# Side-chain substitutions in a nanobody against a fumarylacetoacetate hydrolase family protein

A surface that mixes hydrophobic side chains with carboxylates and exposed backbone poses a double problem: a binder must cover the nonpolar patches while replacing the hydrogen bonds that polar groups lose to desolvation. The helices and loops of this site, on a fumarylacetoacetate hydrolase family protein from Francisellaceae, form such a surface. Every structure and effect reported here comes from prediction, not measurement.

Target sequence: MQIDLTKSKVICVGRNYVEHIHELNNEVPDNPVIFIKPNSSITKTLKLSSKRETHYECEIVFIFDNNSNIKAVGLGLDLTDRNLQSKLKAKGLPWELAKAFDNSAVISEFVAIDSKDIAFLNFKAYKNDILIQQGSYDLMIYKPQQIIDFLQQNEISICENDLLMTGTPKGVGVVNTGDKFKIELFCRDKKILATTF

Starting nanobody: EVQLLESGGGLVQPGGSLRLSCAASGRTSSINLMAWFRQAPGKERELVSEIYSSGSTKYADSVKGRFTISRDNSKNTLYLQMNSLKPEDTAVYYCNAIRVRDFKIRIYWGQGTLVTVSS

In silico complex, binder last:
């Protein structure tokens, strides 16, 4: 599916997997943790900078039509400078320097999906042939429709071909030069997308 | 608002079985997941098992194959069937529920039920 991303923004959800609730010892935020990666962050290939230690976060990615409905699904890496993110969090500062840098949203191709099938999505992610992350709709704290409703209530418009990165499960880690990622997306136990970064 | 009430704890010999129950009342329609946790004396509370609204389940490695989580939606009751019990399963077992409503996450805990596995 060919999609024009030249005007897209990337809406991201932090701490959106149930494992995070248990790790937070019941200290959860009152609302979804939302952040935006700008259009300039989008890339189709993994590109690293020697200026930072970059961590991967494998995520299910949705793309929207012109009515704020999900039209297709893909996979992505929410690349993060976790050392810098930790410093920013400790000072109560915005995360953009740790999350919104060039090439920090690594986005796959997309496959069309009906709304009735979204609840059956799951993925497996491998780094150098080793399983590193598994995620699914069931494991998400906020389901995609809840995030859509939240954004609209807060007057953050969802425009045609905007992206939603839905959060990452446990198993985040460092990206080293030469690492190869394979991520497989399943719906009702059928593989519907496979991507390599 | 959700209230959780555990029952079914007690003293059992090694190799025995118990079935824990957790009755949920109040606004149960928007519960995202339910879980069992346990806390042994002098240890941190740990996850035992989870069940999601879809019916999918997860288990801690230490209990896989011995414990079974289930939910009866008509009775709003969560169960934990514990088989082949070992002394290391001795703990207070807590029912947990996570509810997401109006974009708020609410976490509910029961008072706990004591399970003692001893000869």
């Amino acid at each position: 599916m060919q999609i024009d991303l030249t005007k897209s923004k990337v809406i991201c959800v932090g701490r959106n997997y149930v494992e995070h609730i248990h790790e937070l010892n019941n200290e959860v935020p009152d609302n979804p943790v939302i952040f935006i990666k700008p259009n300039s962050s989008i890339t189709k290939t993994l590109k690293l900078s020697s200026k930072r230690e970059t961590h991967y976060e494998c995520e299910i990615v949705f793309i929207f039509d012109n009515n704020s409905n999900i039209k297709a699904v893909g996979l992505g890496l929410d690349l993060t400078d976790r050392n810098l993110q930790s410093k920013l969090k400790a000072k109560g500062l915005p995360w953009e320097l740790a999350k919104a840098f060039d090439n920090s949203a690594v986005i796959s191709e997309f496959v069309a999906i009906d709304s009735k099938d979204i609840a059956f999505l799951n993925f497996k992610a491998y780094k150098n042939d080793i399983l590193i992350q598994q995620g699914s709709y069931d494991l998400m704290i906020y389901k995609p429709q809840q995030i859509i409703d939240f954004l609209q209530q807060n007057e953050i418009s969802i425009c045609e071909n905007d992206l939603l990165m839905t959060g990452t499960p446990k198993g985040v880690g460092v990206v080293n030069t030469g690492d190869k990622f394979k991520i497989e997306l399943f719906c009702r136990d059928k593989k519907i997308l496979a991507t390599t970064f | 608002e959700v209230q959780l009430l555990e029952s079914g704890g007690g003293l059992v010999q090694p190799g025995g079985s118990l079935r824990l129950s957790c009755a949920a009342s109040g606004r149960t329609s928007s519960i995202n997941l339910m879980a069992w946790f346990r806390q042994a004396p002098g240890k941190e509370r740990e996850l035992v098992s989870e069940i999601y609204s879809s019916g999918s389940t997860k288990y801690a490695d230490s209990v896989k194959g011995r414990f079974t989580i289930s939910r009866d939606n008509s009775k709003n009751t969560l169960y934990l069937q514990m088989n082949s019990l070992k002394p290391e399963d001795t703990a207070v077992y807590y029912c947990n529920a996570i509810r997401v409503r109006d974009f708020k996450i609410r976490i509910y805990w029961g008072q706990g039920t004591l399970v003692t596995v001893s000869s």

Numbering is sequential along each chain and follows no antibody scheme. Each design is made from, and compared with, the best nanobody so far, called the parent.

## N32H, S54T and F103M

Should N32H, S54T and F103M be made, recognition of the target is predicted to continue essentially unaltered. In CDR1, His32 moves a backbone hydrogen bond from target Ile141 to Met140, while Thr54 in CDR2 keeps the bond to target Asp138. In CDR3, Met103 retains target Phe150 but trades Asp149 and Gln153 for packing on Tyr142 and Gln146. The parent stays.

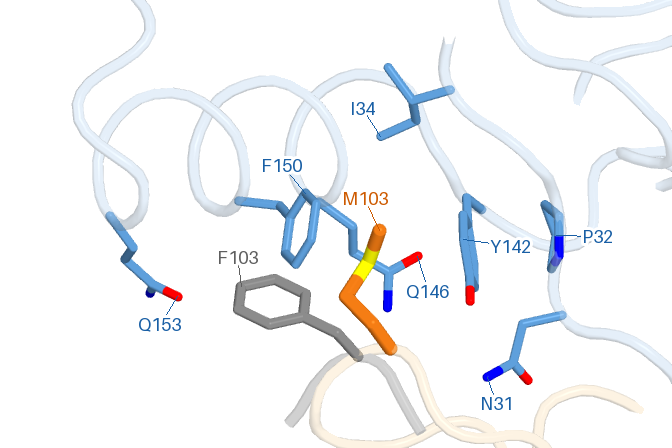
F103M near target Tyr142, Gln146 and Phe150, with the old side chain gray, the new one orange and target residues blue. Only one of the repeated predictions is pictured each time, with dashes for its possible hydrogen bonds; a bond that most other predictions lack is treated as absent in the text.

## N32S and K104L

With N32S and K104L, the modelled complex seems far more loosely bound. In the parent, Asn32 bonds to the backbone of target Ile141, and Lys104 in CDR3 lies against target Asp30. Shortening one polar side chain and making the other nonpolar could disturb both sites, but no reliable pose emerges to show it.

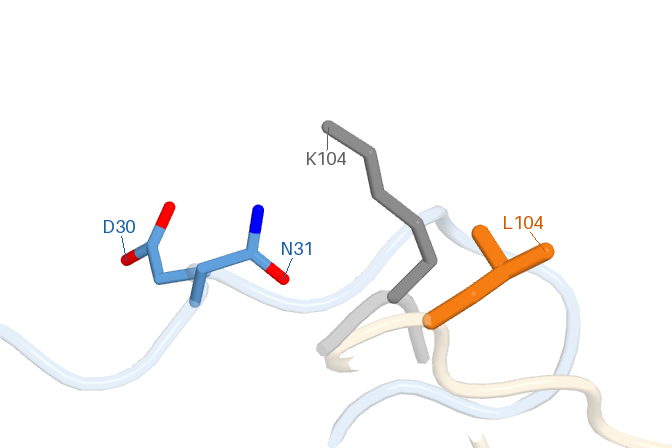
K104L beside target Asp30 and Asn31.

## Y52F

The Y52F variant is predicted to bind about as tightly as the parent. The CDR2 ring stays on target Leu139 and exchanges Val18 for Asp138. Its hydroxyl, which has no hydrogen-bond partner on the target, appears dispensable. The substitution is not adopted alone.

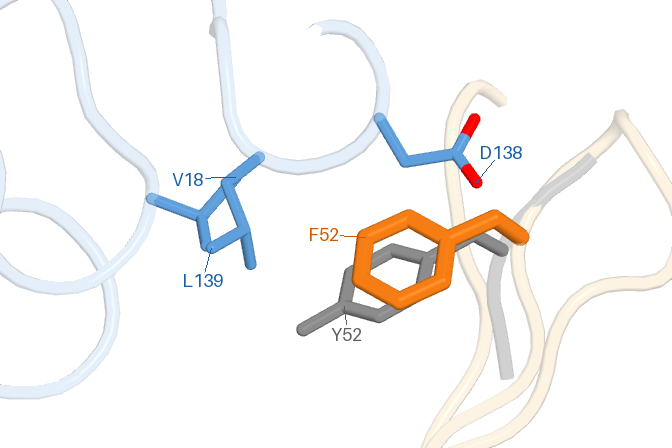
Y52F among target Val18, Asp138 and Leu139.

## Y52F and K58R

Our calculations predict that Y52F with K58R strengthens binding. Phe52 sits as in the previous design, and Arg58 in CDR2 preserves the lysine's salt bridge to target Glu19 and packing on Leu139. Since Y52F alone is neutral, arginine probably supplies the gain, perhaps because its broad guanidinium group pairs well with a carboxylate. This design becomes the parent.

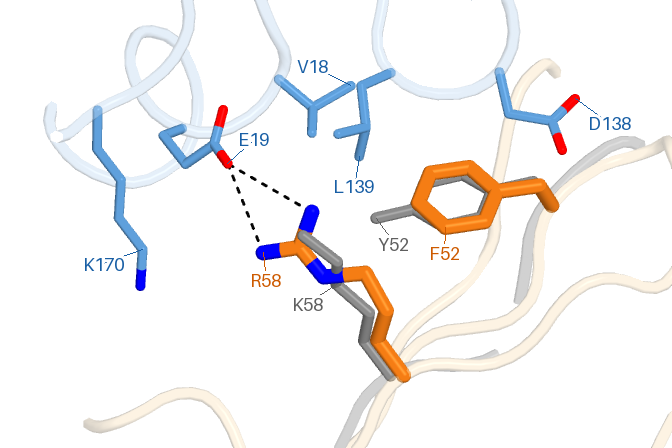
Y52F and K58R with target Val18, Glu19, Asp138, Leu139 and Lys170.

## S56N

Relative to the parent, S56N makes the predicted interaction stronger. Serine and asparagine at this CDR2 position both hydrogen-bond to target Asp138, so the contacts alone do not explain the gain. The longer amide may reach the carboxylate at a better angle. Asn56 is carried forward.

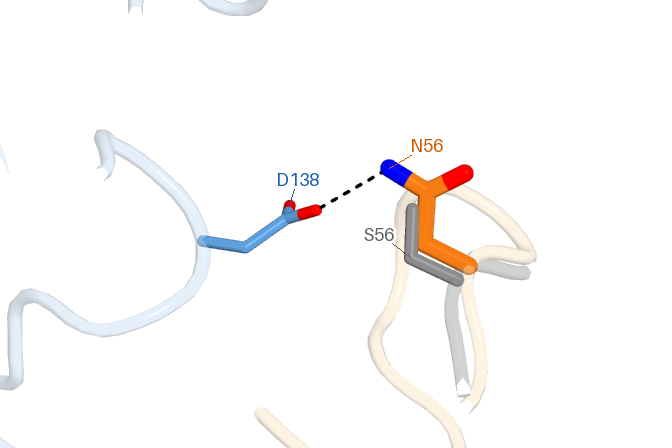
S56N beside target Asp138.

## L33P, F52Q, N56L and I105F

Should L33P, F52Q, N56L and I105F be made, predicted recognition deteriorates sharply. The model cannot place this variant with confidence. Leu56 cannot reproduce the hydrogen bond to target Asp138, and the other substitutions reshape side chains that cover target Val18 (from position 33), Leu139 (52), and Val28, Ile141 and Tyr142 (105). Any could contribute.

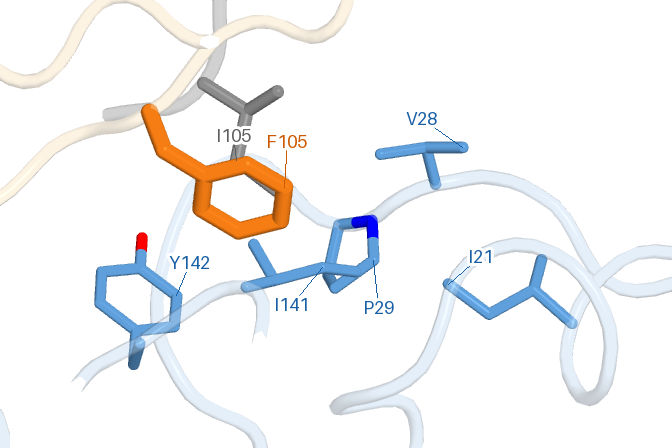
I105F with target Ile21, Val28, Pro29, Ile141 and Tyr142.

## N32L, S53D and F103Y

With N32L, S53D and F103Y, the modelled complex seems more tightly bound. Leu32 gives up the bond to target Ile141 and only grazes the surface, while position 53 in CDR2 still makes no steady contact. Tyr103 keeps its main-chain bond to target Tyr142, packs against Pro32, Tyr142, Gln146 and Phe150, and adds hydrogen bonds to the backbone of Gln146 and Phe150. Its hydroxyl is a plausible source of the gain, though it is not tested alone. All three substitutions enter the parent.

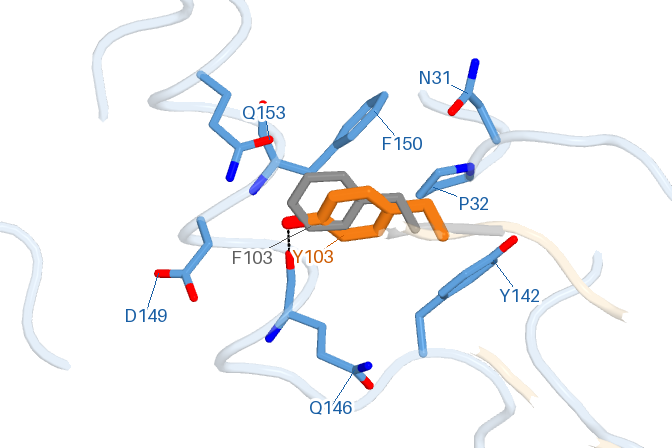
F103Y among target Pro32, Tyr142, Gln146 and Phe150.

## V100W

The V100W variant is predicted to bind far less tightly than the parent. Val100 in CDR3 rests on target Tyr142, and tryptophan extends this contact to Asn31, Pro32 and Ile141. The binder's Tyr103, however, loses its contacts with target Pro32 and Gln146. The indole seems to crowd its neighbour, so added contact at one position costs more at another.

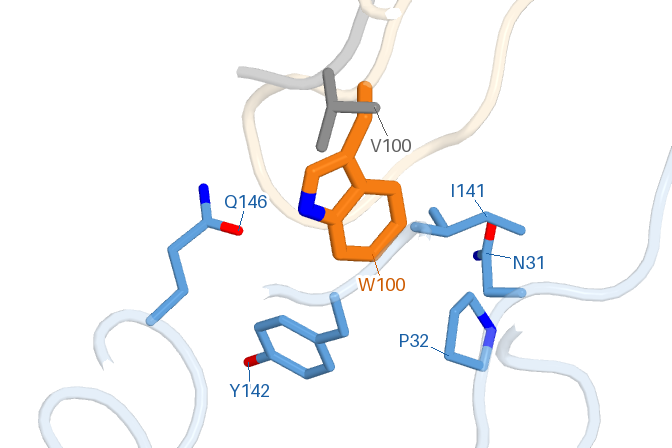
V100W with target Asn31, Pro32, Ile141, Tyr142 and Gln146.

## L32D, F52I, I98T and I105F

Our calculations predict that L32D, F52I, I98T and I105F greatly weaken binding. No dependable pose is obtained. The set introduces a charge near target Met140 and Ile141, removes the ring on Leu139, and alters two CDR3 isoleucines touching target Ile21. I105F appears in both four-substitution designs so far, which makes it suspect without isolating it.

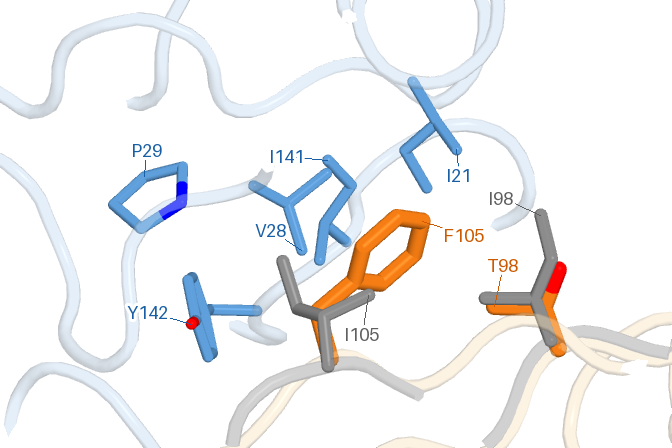
I105F and I98T near target Ile21, Val28 and Ile141, with the variant laid onto the parent's pose.

## T28L, R99Q, I105V and I107V

Relative to the parent, T28L, R99Q, I105V and I107V make the predicted interaction stronger. Binder positions 28 (CDR1) and 99 (CDR3) make no steady contact before or after. Val105 leaves target Ile141 and Tyr142, keeps Ile21 and Val28, and gains packing and a backbone-to-backbone hydrogen bond with Pro29. Val107 moves from target Ile21 to Val28. The smaller side chains may let CDR3 settle closer to this target loop. All four are carried forward.

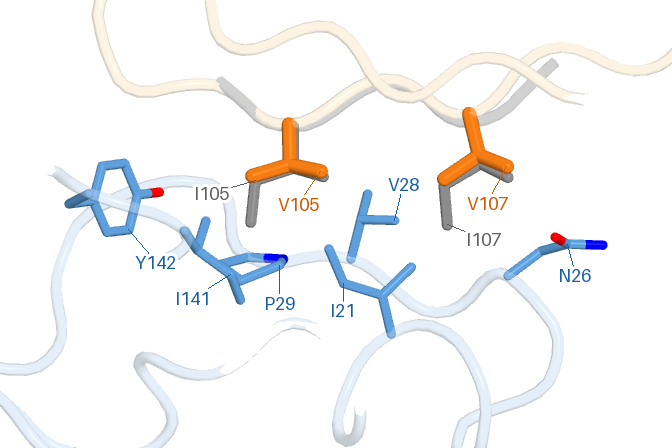
I105V and I107V near target Ile21, Val28 and Pro29.

## Y103F and V105K

Should Y103F and V105K be made, recognition is expected to deteriorate severely. Phe103 still packs on target Tyr142, Gln146 and Phe150 but loses the tyrosine's hydrogen bonds. Lys105 merely brushes the target and drops the bond to Pro29, as might be expected of a long, charged side chain at a nonpolar patch.

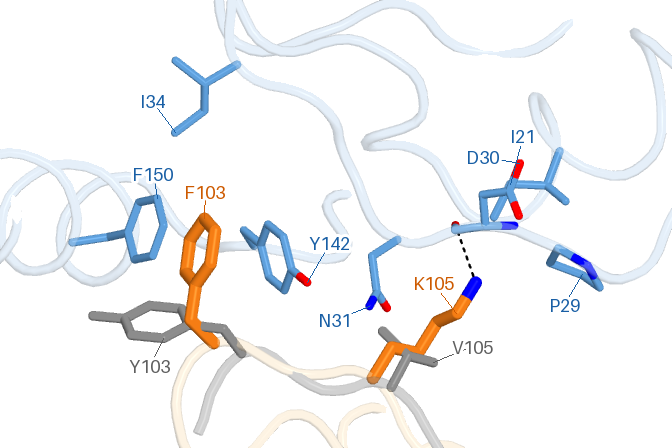
Y103F and V105K with target Ile21, Pro29, Tyr142 and Phe150.

## L32T, S54D and V100L

With L32T, S54D and V100L, the modelled complex seems much more loosely bound. The pose shifts: Leu100 lies on target Val18 and Leu139 instead of Tyr142, and Thr32 makes only glancing contact. Binder positions 54 and 56 both lose their bonds to target Asp138, plausibly because Asp54 repels it. A new salt bridge from binder Glu50 to target Lys170 does not compensate.

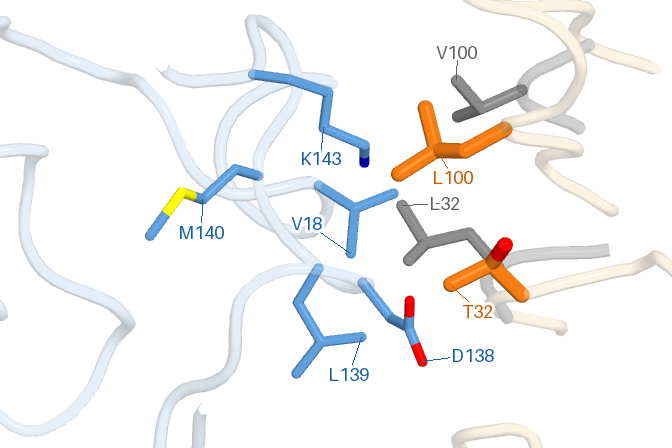
V100L and L32T near target Val18, Asp138 and Leu139, with the parent laid onto the new pose.

## L32F, S54K and K104N

The variant carrying L32F, S54K and K104N is predicted to bind far less tightly than the parent. Phe32 packs on target Val18, Met140 and Ile141, and Asn104 bonds to target Asn31. Yet Lys54, despite its complementary charge, abandons target Asp138, perhaps being too long. Binder Arg58 also loses its salt bridge, and Tyr103 its bond to target Gln146.

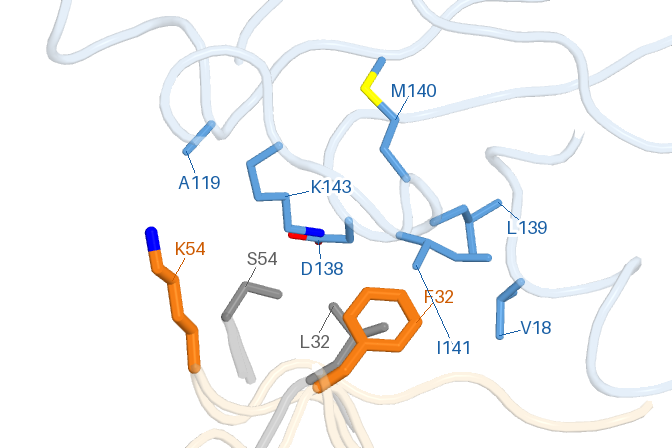
L32F and S54K with target Val18, Ala119, Asp138, Met140 and Ile141.

## E50I, S54T, Y103S and V107I

Our calculations predict that E50I, S54T, Y103S and V107I weaken binding substantially. Ile50 in CDR2 loses a faint contact with target His22, Thr54 still bonds to Asp138, and Ile107 broadens its packing. Ser103 keeps only the main-chain bond to target Tyr142. Loss of the ring is a likely cause, although the salt bridge from binder Arg58 also disappears.

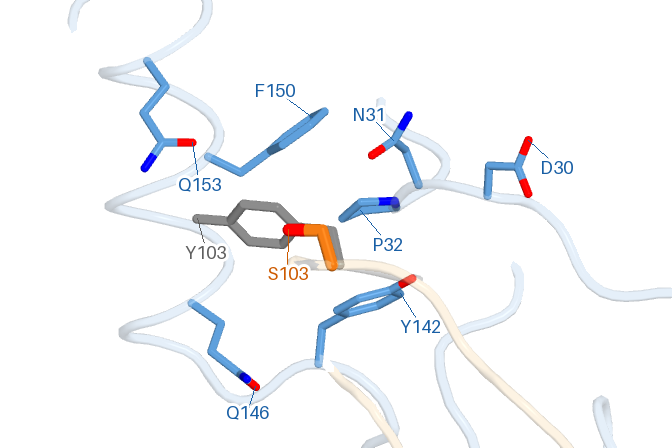
Y103S with target Pro32, Tyr142, Gln146 and Phe150.

## F52Y, Y103R, V105I and V107S

Relative to the parent, F52Y, Y103R, V105I and V107S make the predicted interaction much weaker. Tyr52 packs as phenylalanine does. Arg103 touches target Phe150 and bonds to Gln153, but lacks the tyrosine's bonds to the helix backbone. Ile105 loses the bond to target Pro29, and neither it nor Ser107 covers Val28. The damage therefore appears to lie in CDR3.

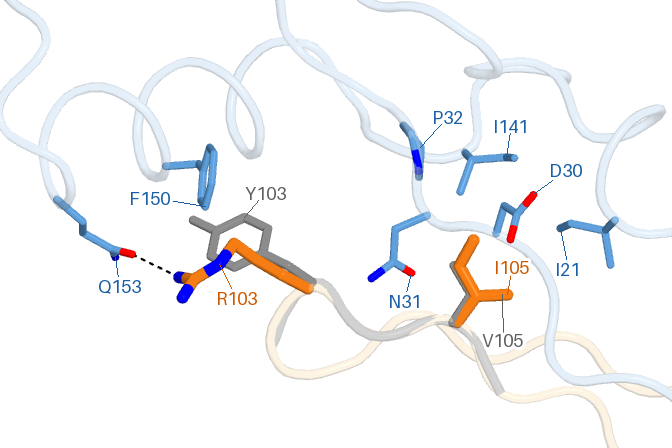
Y103R and V105I with target Ile21, Ile141, Phe150 and Gln153.

## L32I, E50Q, F52K and I98T

Should L32I, E50Q, F52K and I98T be made, recognition is predicted to deteriorate. Ile32 packs on target Ile141, Gln50 skims Val18, and Thr98 stays on Ile21. Lys52 bonds to the backbone of target Asp138 but leaves Leu139 and approaches the like-charged Lys143. Repulsion and lost packing may outweigh the new bond.

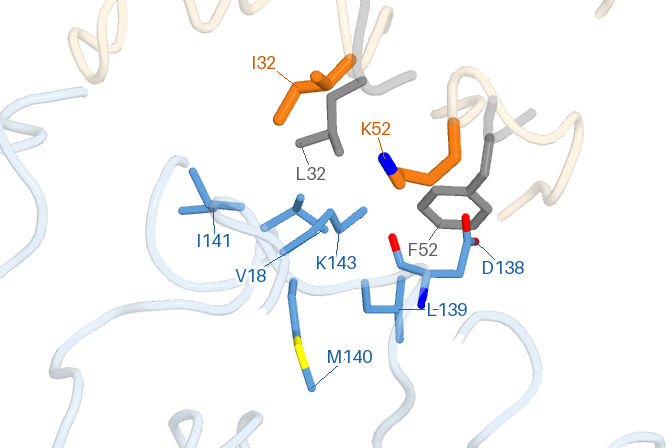
F52K and L32I near target Asp138, Leu139, Ile141 and Lys143.

## L32F, L33E, E50D and S54T

With L32F, L33E, E50D and S54T, the modelled complex seems more loosely bound. Phe32 again packs on target Val18, Met140 and Ile141, Asp50 remains peripheral, and Thr54 holds Asp138. Glu33 in CDR1 trades leucine's packing on target Val18 for a hydrogen bond to His22. Desolvating its carboxylate may be costly, though the contacts offer no clear explanation.

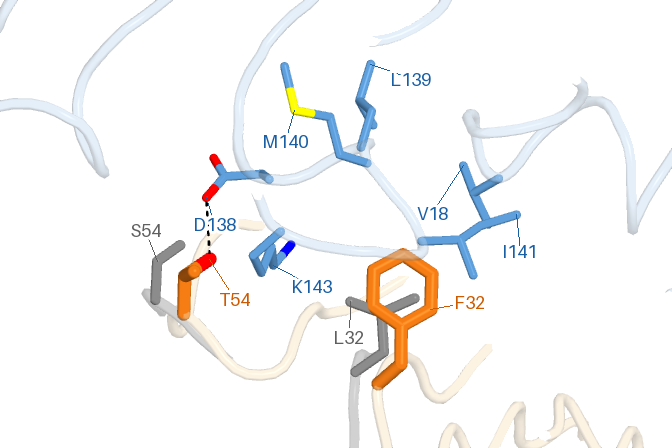
L32F and S54T with target Val18, Asp138, Met140 and Ile141.

## L28I, Y103F and V105P

The variant carrying L28I, Y103F and V105P is predicted to bind less tightly than the parent. Ile28 remains off the interface. Phe103 keeps its main-chain bond to target Tyr142 but makes none to Gln146 or Phe150. Pro105, which has no amide hydrogen to donate, loses the bond to target Pro29 and moves onto Ile141 and Tyr142. Either loss could account for the decline.

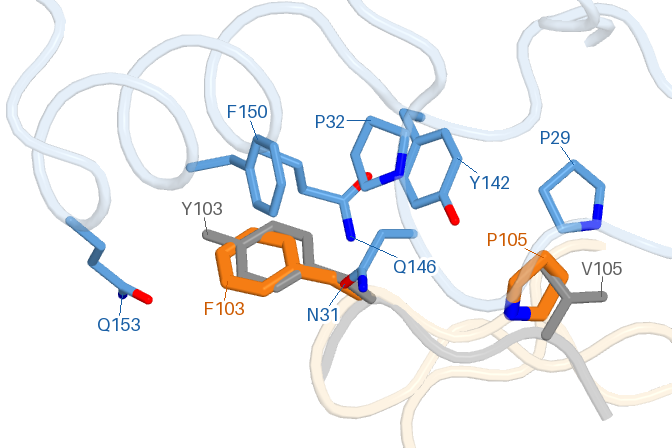
Y103F and V105P with target Pro29, Tyr142, Gln146 and Phe150.

## The resulting nanobody

The best design overall combines T28L, N32L, Y52F, S53D, S56N, K58R, R99Q, F103Y, I105V and I107V. Its interface is modelled with confidence, and it is predicted to bind far better than the starting nanobody.

Final sequence: EVQLLESGGGLVQPGGSLRLSCAASGRLSSILLMAWFRQAPGKERELVSEIFDSGNTRYADSVKGRFTISRDNSKNTLYLQMNSLKPEDTAVYYCNAIQVRDYKVRVYWGQGTLVTVSS

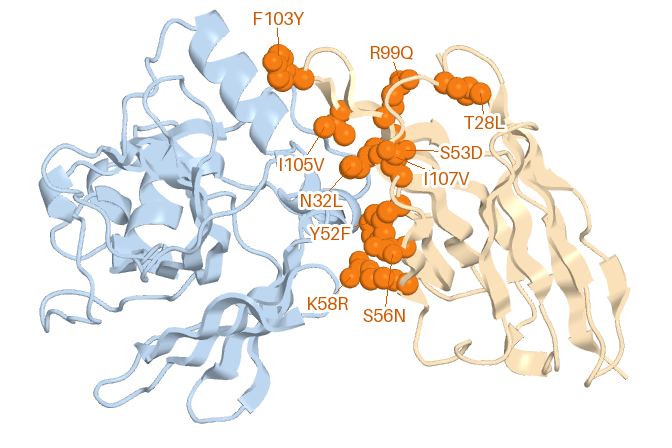
The final complex, with the target pale blue, the binder pale orange and side chains that differ from the start as orange spheres.

## What the target asks of a binder

In CDR3, the predictions favor tyrosine at position 103, which combines ring packing with hydrogen bonds to the backbone of target Gln146 and Phe150. They favor compact hydrophobic residues around it: Val100 on target Tyr142, Ile98 on Ile21, and Val105 and Val107 along Val28, with Val105 also bonding to Pro29.

In CDR2, they favor short, neutral hydrogen-bond donors facing target Asp138 (Ser54 and Asn56), an aromatic ring at 52 over Leu139, and arginine at 58 opposite Glu19. Binder Leu33 and framework Phe37 complete the interface on target Val18 and His22.

The clearest thing to avoid is tryptophan's bulk at 100. Designs with a charge at 33, 52, 54 or 105, phenylalanine at 105, or a replacement for Tyr103 are also predicted to bind less well, although those substitutions never occur alone. Throughout, new contacts seldom appear to repay the loss of the hydrogen bonds that anchor CDR2 and CDR3.